Interviewer: The target is cell division protein ZapA from Micromonospora.

Target sequence: MATFHQQHQTVQYQVNGETVHVNEGSRHLVEKIDELIAQVGRAENADELVPVVDCLEQARAASAGGDQGRAVTMLRRAAEVAAPVAAVMTSITAVVQGFQ

Starting binder: SEEELEEELEELERELRNAERQLARAKQDLADARRAFLRAERKFEASGSPSAAKAMERWLRKMRFFFYMMGRYRDRIREVEALIERLEERLR

Computed backbone of the complex, before any changes:
């Protein structure tokens, strides 16, 4: 069974009998990246932020596949690309800092 | 020949106009999806409704799709513009 109570990273081994290894950190990061993409989508100039979303999508895919190092790398690149839009850059940076 | 180069340039210019129209359509679709997302978000904030939350997720996925398509069209536009520039240099 792939699920149990809250699925925290300190969860007991009984939930790992199958191949499902969804840890809390990985799911939280994917959810935070979705919130960042929504934040970009809310912007009136969202069409100018396509390169930021491209980096966020790569980070999301890496996190979903369990590659947290690459996910952080892509988030840092997203923040660099987002620098002209300070609010988006700040939000991405906060996710990176909170995850580490 | 010069005639062949001019025909190729006209074809590339048609491809550029097509890609620009596709980008503009995707931009409008993104704006429509954005408005729908914001409406669902307001409903969710007011009520906590599970159906509003599902609508938010659906519209977020649509915005993600249109972001992706815009990226593809922007790349195509840059590619076609570079080809046109090279052909124009050969025609001088």
């Amino acid at each position: 069974m792939a699920t149990f109570h809250q699925q925290h990273q300190t969860v007991q081994y009984q939930v790992n009998g199958e191949t499902v290894h969804v840890n809390e950190g990985s799911r939280h990061l994917v959810e935070k990246i979705d919130e960042l993409i929504a934040q970009v989508g809310r912007a009136e100039n969202a069409d100018e932020l396509v390169p930021v979303v491209d980096c966020l999508e790569q980070a999301r895919a890496a996190s979903a596949g369990g590659d947290q190092g690459r996910a952080v790398t892509m988030l840092r690149r997203a923040a660099e690309v987002a620098a002209p839009v300070a609010a988006v850059m700040t939000s991405i940076t906060a996710v990176v800092q909170g995850f580490q | 020949s010069e005639e062949e180069l001019e025909e190729e340039l006209e074809e590339l210019e048609r491809e550029l106009r097509n890609a620009e129209r596709q980008l503009a359509r995707a931009k409008q679709d993104l704006a429509d999806a954005r408005r729908a997302f914001l409406r669902a978000e307001r409903k969710f904030e007011a009520s906590g409704s599970p159906s509003a939350a599902k609508a938010m997720e659906r519209w977020l996925r649509k915005m993600r799709f249109f972001f992706y398509m815009m990226g593809r069209y922007r790349d195509r536009i840059r590619e076609v513009e570079a080809l046109i520039e090279r052909l124009e240099e050969r025609l001088r």

Designer: Every structure here is modelled, and every effect on binding is computed rather than measured.

Interviewer: The first trial changes binder arginine 34 to lysine and arginine 64 to phenylalanine. Arg34 lies against target Gly41, Arg42 and Glu44, hydrogen bonding to the Arg42 backbone. Arg64 touches target Ile37 and Arg60 and forms a salt bridge with target Glu57. Would this variant hurt the predicted grip?

Designer: Yes, predicted binding weakens greatly, so the starting design remains the current lead. No reliable bound arrangement emerges. Lysine has fewer hydrogen bond donors and phenylalanine cannot form a salt bridge, so either could be responsible.

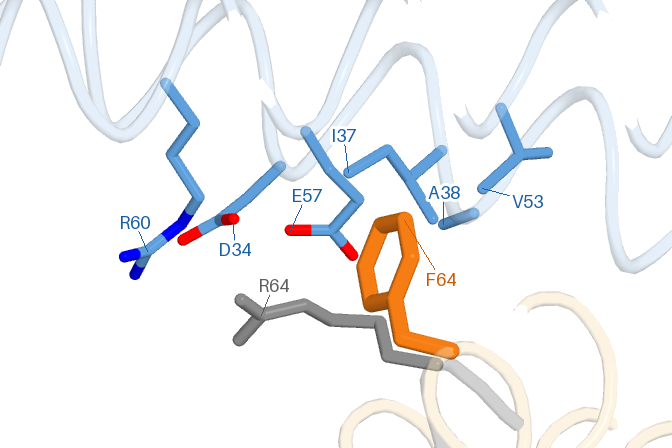
Arginine 64 (gray) to phenylalanine (orange), overlaid on the earlier pose, with target residues including Ile37, Glu57 and Arg60 in blue. In every panel, a dashed line is a polar contact in that particular model; only those that persist from model to model count as bonds in the text.

Interviewer: Next come binder arginine 34 to leucine and glutamate 41 to leucine. Both originals hold target Arg42, one by its backbone and one by a salt bridge. Is that bad news for predicted binding?

Designer: Yes, it suffers badly in the prediction. The variant has no convincing placement, plausibly because leucine can supply neither polar interaction.

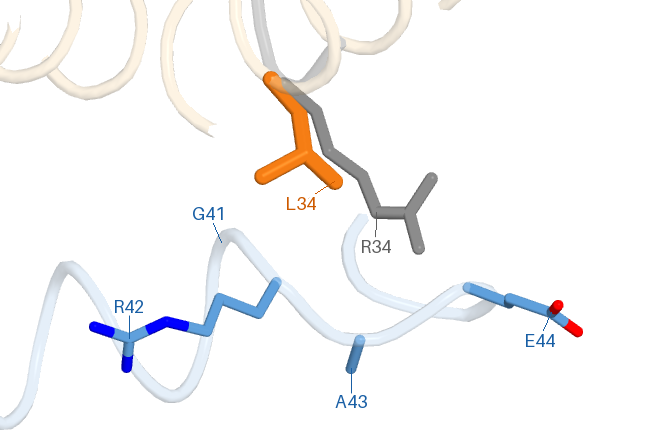
Arginine 34 to leucine, overlaid on the earlier pose beside target Gly41, Arg42, Ala43 and Glu44.

Interviewer: Take binder phenylalanine 37 to tyrosine and arginine 64 to lysine. Phe37 rests on target Ala38 and Arg42, while Arg64 pairs with target Glu57. How is the computed favourability of binding affected?

Designer: It is predicted to go down sharply, and the binder's position becomes uncertain. Positive charge alone may be insufficient at 64, or tyrosine's added hydroxyl may fit poorly.

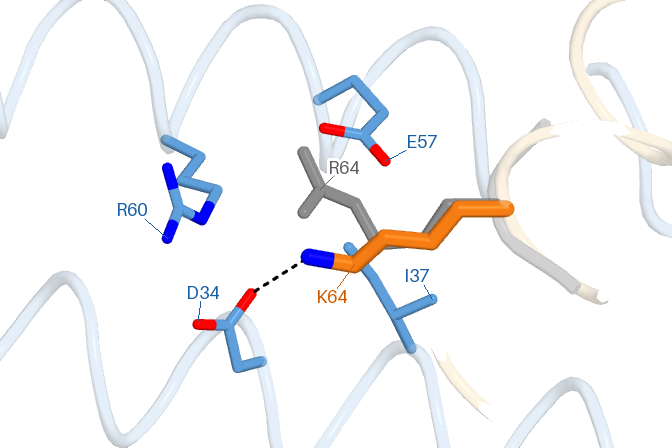
Arginine 64 to lysine near target Asp34, Ile37, Glu57 and Arg60.

Interviewer: Suppose I'm considering ordering binder arginine 34 to methionine with phenylalanine 67 to tryptophan. Arg34 holds the target backbone, and Phe67 nestles among target Val40, Gly41, Ala46, Val50 and Val53. Is predicted binding better or worse than the current lead's?

Designer: Much worse, by prediction, with no dependable complex to inspect. Methionine cannot replace arginine's hydrogen bond, and tryptophan may be too bulky for that hydrophobic patch.

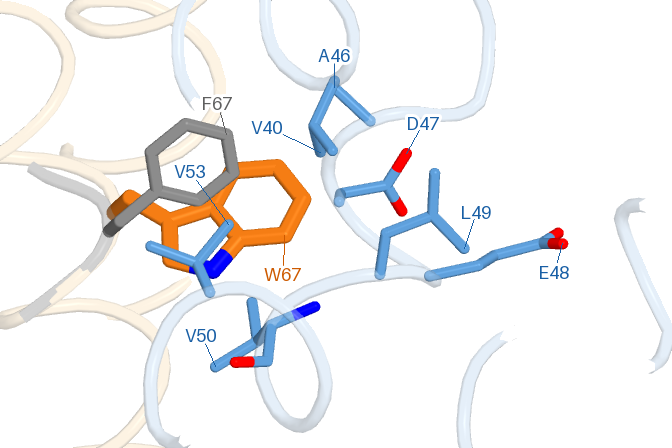
Phenylalanine 67 to tryptophan, overlaid on the earlier pose near target Val40, Ala46, Val50 and Val53.

Interviewer: Binder Met69 has no steady target contact, while Met70 touches target Asp47 and Val50. If we change methionine 69 to asparagine and methionine 70 to isoleucine, do we lose predicted affinity?

Designer: No, the predicted gain is large, and this becomes the current lead. Asn69 makes no lasting contact, and Ile70 touches only Val50. Binder Arg74 leaves target Val50 and Pro51 to form a salt bridge and a backbone hydrogen bond with Asp47. The shorter isoleucine may make room for that pairing, though neither substitution is tested alone.

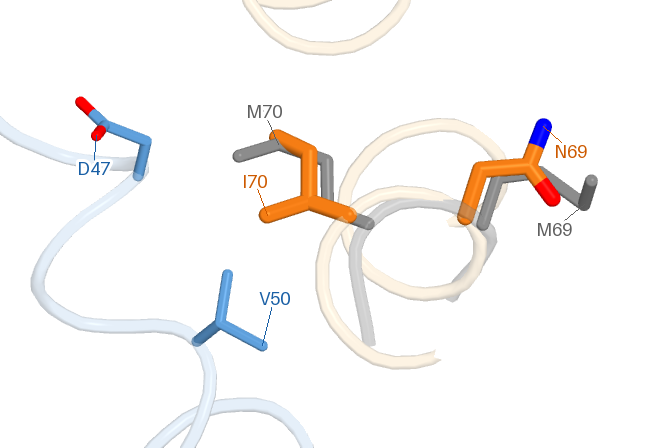
Methionine 70 to isoleucine and methionine 69 to asparagine, with the old binder overlaid on the new pose and target Asp47 and Val50 drawn.

Interviewer: On that lead, we change binder phenylalanine 37 to aspartate and glycine 48 to serine. Phe37 now touches target Phe4 and Arg42, and Gly48 sits in a loop without a regular partner. Would this hurt the modelled grip?

Designer: Yes, modelled binding weakens. Asp37 forms a salt bridge with Arg42, Ser48 stays unengaged, and the binder shifts. The new charge pair may not repay the loss of aromatic packing, although the loop change could also matter.

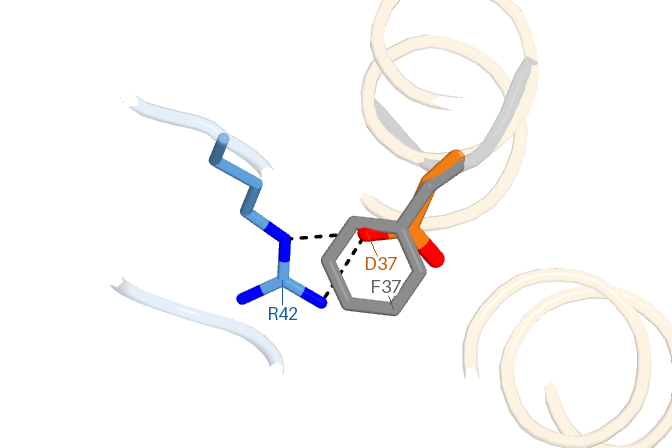
Phenylalanine 37 to aspartate beside target Arg42, with the old binder overlaid on the new pose.

Interviewer: What about binder glutamate 45 to valine and glycine 71 to glutamate? Glu45 has no stable contact, and Gly71 just grazes target Val50. Frankly, is the prediction bad news?

Designer: Yes, expected binding suffers greatly. Val45 remains out of contact. Glu71 presses against Val50 but brings its negative charge close to target Asp54, so repulsion is a likely cause.

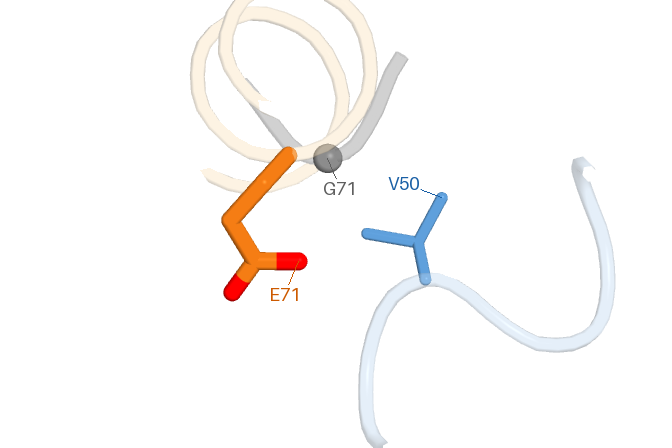
Glycine 71 to glutamate beside target Val50.

Interviewer: Now binder leucine 30 to isoleucine and phenylalanine 44 to aspartate. Leu30 meets target Ala46 and Asp47, and Phe44 meets target Phe4 and His5. What happens to the predicted favourability of binding?

Designer: It falls steeply in the model. Neither new residue keeps a steady contact, although binder Phe67 picks up target Ile37 and binder Ile70 picks up target Asp47. Losing packing at two places on the first helix probably outweighs those additions.

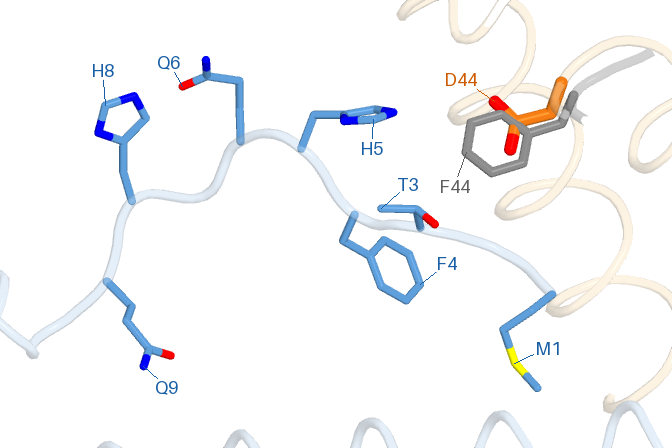
Phenylalanine 44 to aspartate near the target's N-terminal stretch, including Phe4 and His5.

Interviewer: Another candidate to order pairs binder leucine 30 to isoleucine with methionine 56 to leucine. Leu30 covers target Ala46 and Asp47, and Met56 leans on target Phe4. Is it expected to bind better or worse?

Designer: It is expected to bind far worse, and its placement is unresolved. Both variants containing Ile30 fare badly, hinting that branching near the backbone fits poorly there, but each carries a second substitution.

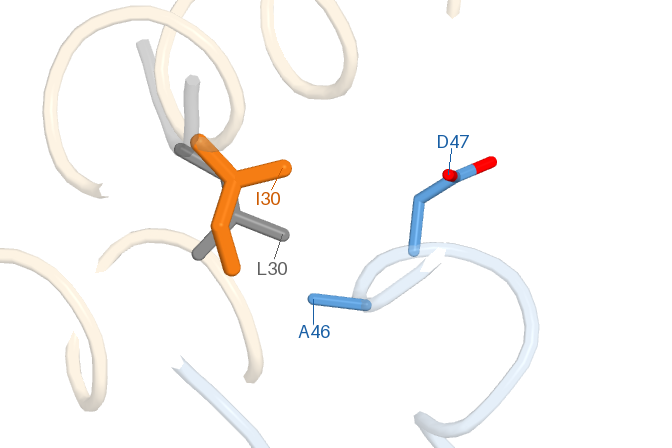
Leucine 30 to isoleucine beside target Ala46 and Asp47.

Interviewer: Binder Glu41 pairs with target Arg42, and binder Phe67 covers target Val40, Gly41, Ala46 and Val53. With glutamate 41 to aspartate and phenylalanine 67 to alanine, do we lose computed affinity?

Designer: Yes, computed affinity falls a long way, and no trustworthy arrangement appears. Alanine would leave the hydrophobic patch largely uncovered, while aspartate may be too short for the salt bridge.

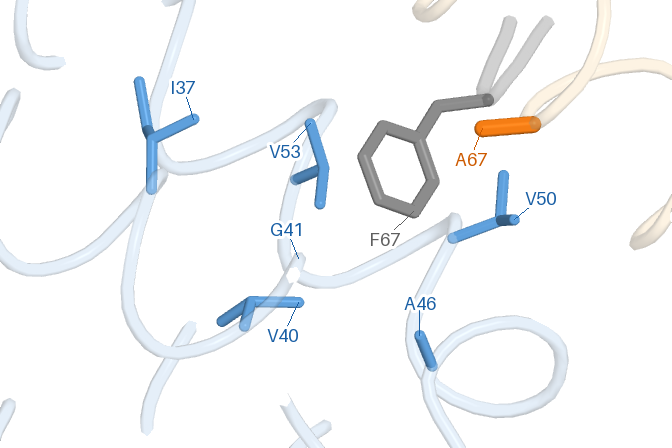
Phenylalanine 67 to alanine among target Ile37, Val40, Gly41, Ala46, Val50 and Val53.

Interviewer: Consider binder glutamate 57 to tyrosine and arginine 64 to histidine. The binder's Glu57 brushes target Met1, Ala2 and Thr3, while Arg64 bridges to the target's own Glu57. Would the predicted grip suffer?

Designer: Yes, it is predicted to weaken severely. The model cannot place this binder with assurance. Histidine is shorter and mostly neutral, so a lost salt bridge is plausible, though tyrosine may contribute.

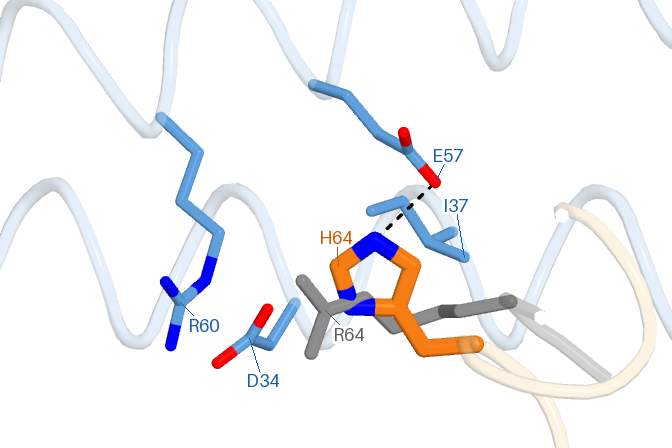
Arginine 64 to histidine near target Asp34, Ile37, Glu57 and Arg60.

Interviewer: This trial changes binder glycine 48 to histidine and arginine 64 to asparagine. Gly48 lacks a steady partner, whereas Arg64 engages target Ile37, Glu57 and Arg60. Bad news for modelled binding?

Designer: Yes, modelled binding suffers heavily. His48 finds no partner, Asn64 makes just a hydrogen bond to target Glu57, and the binder moves. This suggests that arginine's reach and charge both matter, despite the like charge of target Arg60 nearby.

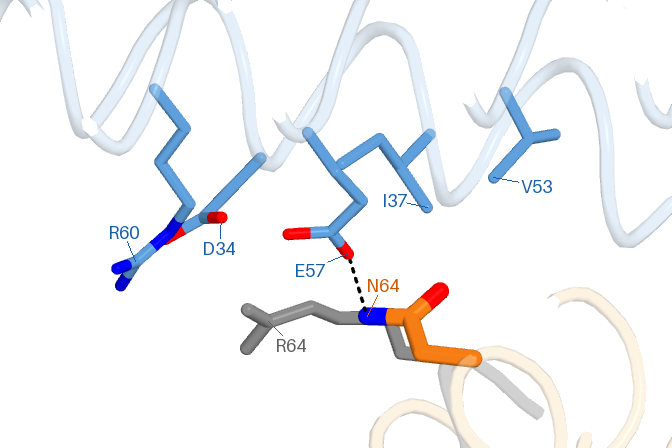
Arginine 64 to asparagine near target Ile37, Val53, Glu57 and Arg60.

Interviewer: Next are binder leucine 60 to phenylalanine and phenylalanine 65 to glutamate. Leu60 contacts target Phe4, Ile37 and Ala38, while Phe65 has no consistent contact. How does the computed favourability of binding respond?

Designer: It goes up in the prediction, and both substitutions join the current lead. Phe60 keeps those contacts and adds target Asp34, Glu65 stays off the interface, and binder Arg64 lets go of Ile37. The larger ring may cover this surface better, but its effect cannot be separated from that of Glu65.

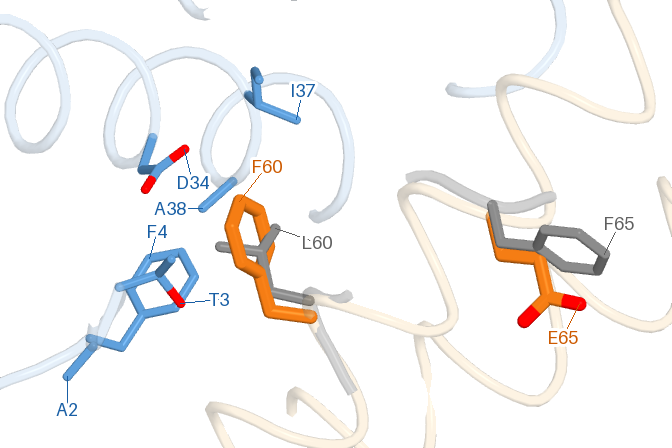
Leucine 60 to phenylalanine and phenylalanine 65 to glutamate, shown with target Phe4, Asp34, Ile37 and Ala38.

Interviewer: Say I order binder leucine 38 to isoleucine with arginine 76 to tryptophan. Leu38 rests against target Arg42, and Arg76 has no regular contact. Better or worse predicted binding than the current lead?

Designer: Neither, it is predicted to be about the same, so the lead stands. Ile38 only skims Arg42, Trp76 stays uninvolved, and binder Phe37 gains contact with target Ala38. These small packing changes may cancel.

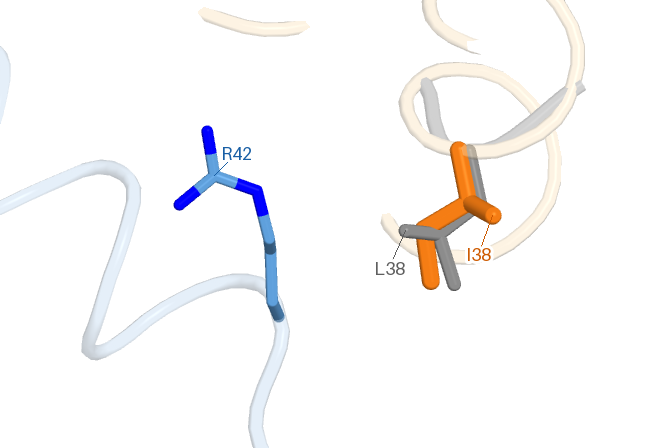
Leucine 38 to isoleucine beside target Arg42.

Interviewer: Binder Glu57 now touches target Ala2 and hydrogen bonds to target His5, while Phe67 occupies the target's valine-rich patch. Do glutamate 57 to valine and phenylalanine 67 to methionine cost predicted affinity?

Designer: Yes, predicted affinity drops drastically, leaving no credible bound structure. Flexible methionine may be a poor replacement for the broad, rigid ring, and valine's side chain cannot keep the hydrogen bond.

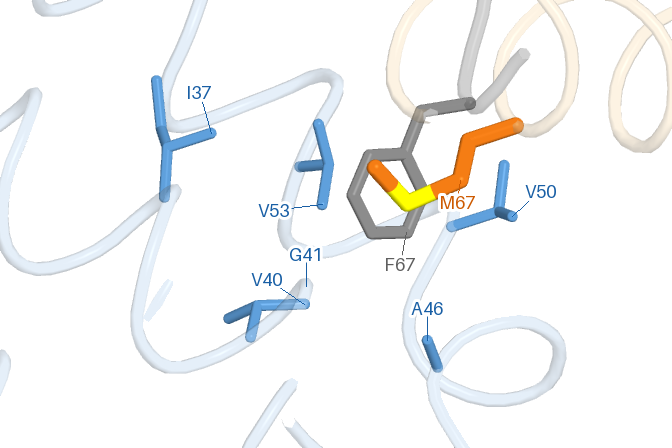
Phenylalanine 67 to methionine among target Val40, Gly41, Ala46, Val50 and Val53.

Interviewer: Take binder glutamate 15 to aspartate and arginine 76 to tryptophan. Neither original residue steadily touches the target. Would they hurt the expected grip?

Designer: No, binding is expected to hold steady, and the lead is unchanged. Neither replacement engages the target, which probably explains the indifference.

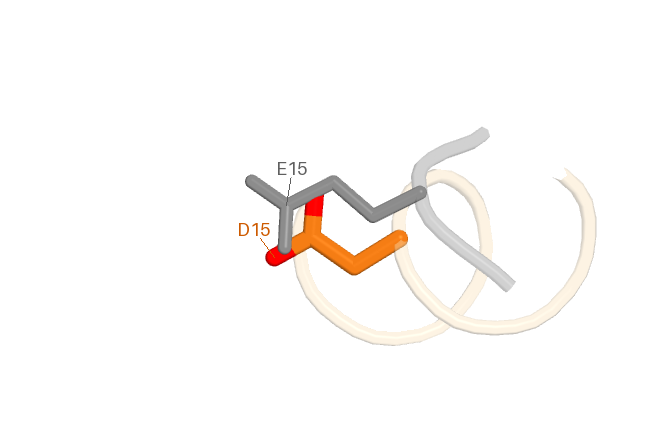
Glutamate 15 to aspartate, with no target residue near enough to draw.

Interviewer: Now binder glutamate 57 to asparagine and glycine 71 to methionine. Glu57 meets target Ala2 and His5, and Gly71 lightly contacts target Val50. Honestly, is that bad news in the model?

Designer: No, it's neutral news for predicted binding, and neither is kept. Asn57 grazes target Phe4, Gln7 and His8, while Met71 lies against target Val50 and Asp54. A long neutral chain seems to fit at 71, supporting charge as glutamate's earlier problem.

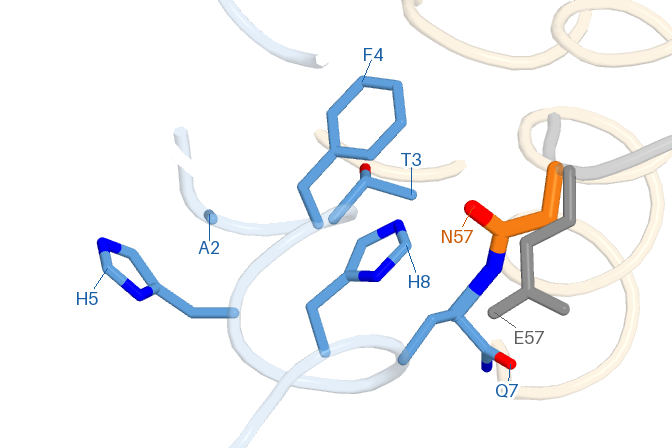
Glutamate 57 to asparagine near target Ala2, Phe4, His5, Gln7 and His8.

Interviewer: Binder Ala53 has no steady partner, and binder Met63 sits over target Gly41. How do alanine 53 to tryptophan and methionine 63 to threonine affect the modelled favourability of binding?

Designer: It is essentially unaffected in the prediction, so the lead stays. Trp53 spreads over target Thr3, Phe4, His5 and Gln7, but Thr63 hardly reaches Gly41. Binder Phe67 gains target Ile37, while binder Arg34 loses a hydrogen bond to the backbone of target Ala43. Gains and losses may balance.

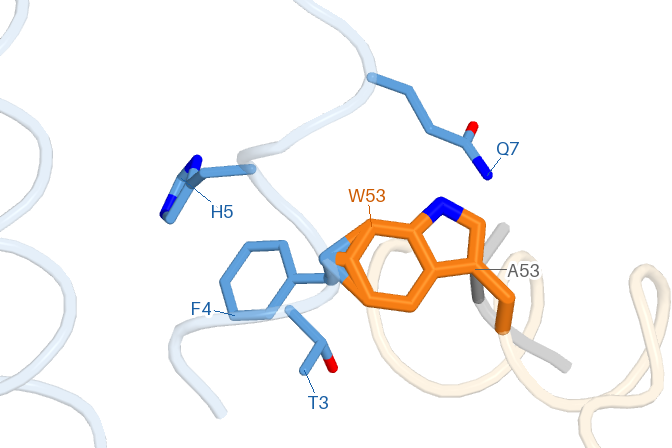
Alanine 53 to tryptophan beside target Thr3, Phe4, His5 and Gln7.

Interviewer: I'm weighing an order for binder leucine 38 to methionine with glutamate 57 to isoleucine. Leu38 touches target Arg42, and Glu57 touches target Ala2 and His5. Is computed binding better or worse?

Designer: Neither, computed binding is about level, and the lead is retained. Met38 makes only glancing contact with Arg42, Ile57 settles against target His8 and Val11, and binder Phe44 gains target Gln7. With both asparagine and isoleucine tolerated at 57, the His5 hydrogen bond looks dispensable.

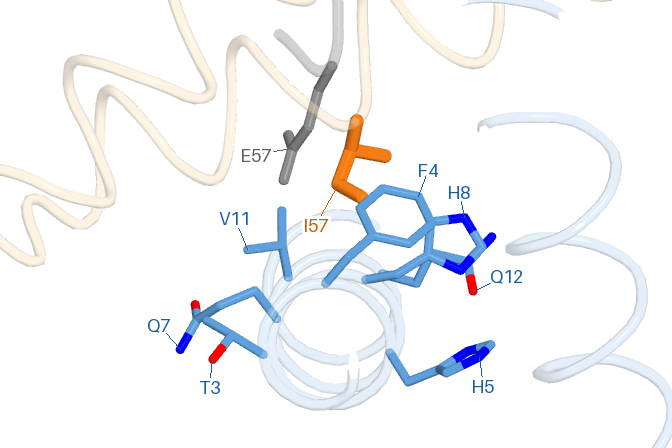
Glutamate 57 to isoleucine near target residues including His5, His8 and Val11.

Interviewer: Which design comes out best overall?

Designer: The one carrying leucine 60 to phenylalanine, phenylalanine 65 to glutamate, methionine 69 to asparagine and methionine 70 to isoleucine. It is predicted to bind far better than the start, and its interface is modelled with confidence.

Final binder: SEEELEEELEELERELRNAERQLARAKQDLADARRAFLRAERKFEASGSPSAAKAMERWFRKMREFFYNIGRYRDRIREVEALIERLEERLR

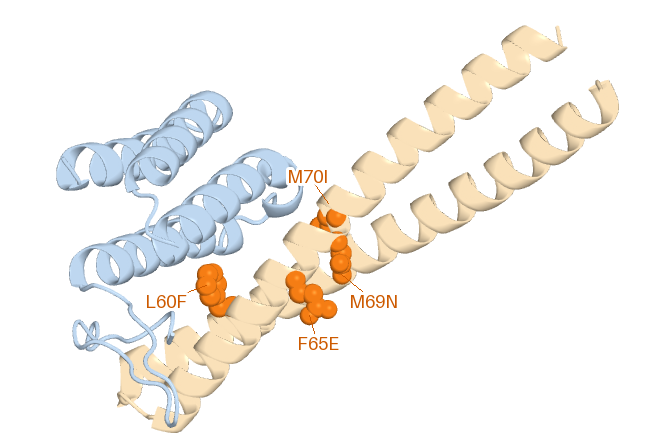
The whole final complex, with the target pale blue, the binder pale orange and the side chains that differ from the start as orange spheres.

Interviewer: So what does this target want from a binder?

Designer: The predictions favor a hydrophobic centre on the binder's second helix: Phe67 over target Val40, Gly41, Ala46, Val50 and Val53, Phe60 against target Phe4, Ile37 and Ala38, and compact Ile70 on target Val50. Long charged side chains surround it. Binder Arg34 bonds to the backbone of target Arg42 and Ala43, while binder Glu41, Arg64 and Arg74 pair with target Arg42, Glu57 and Asp47, respectively. On the first helix, they favor keeping leucine at 30 and phenylalanine at 37.

Because substitutions come in pairs, each preference is an inference. Binder positions 15, 38, 57 and 76 appear fairly tolerant. The predictions argue against replacing binder Arg34, Arg64 or Phe67, even with similar residues, against trading interface rings for aspartate, and against a negative charge at binder position 71, next to target Asp54.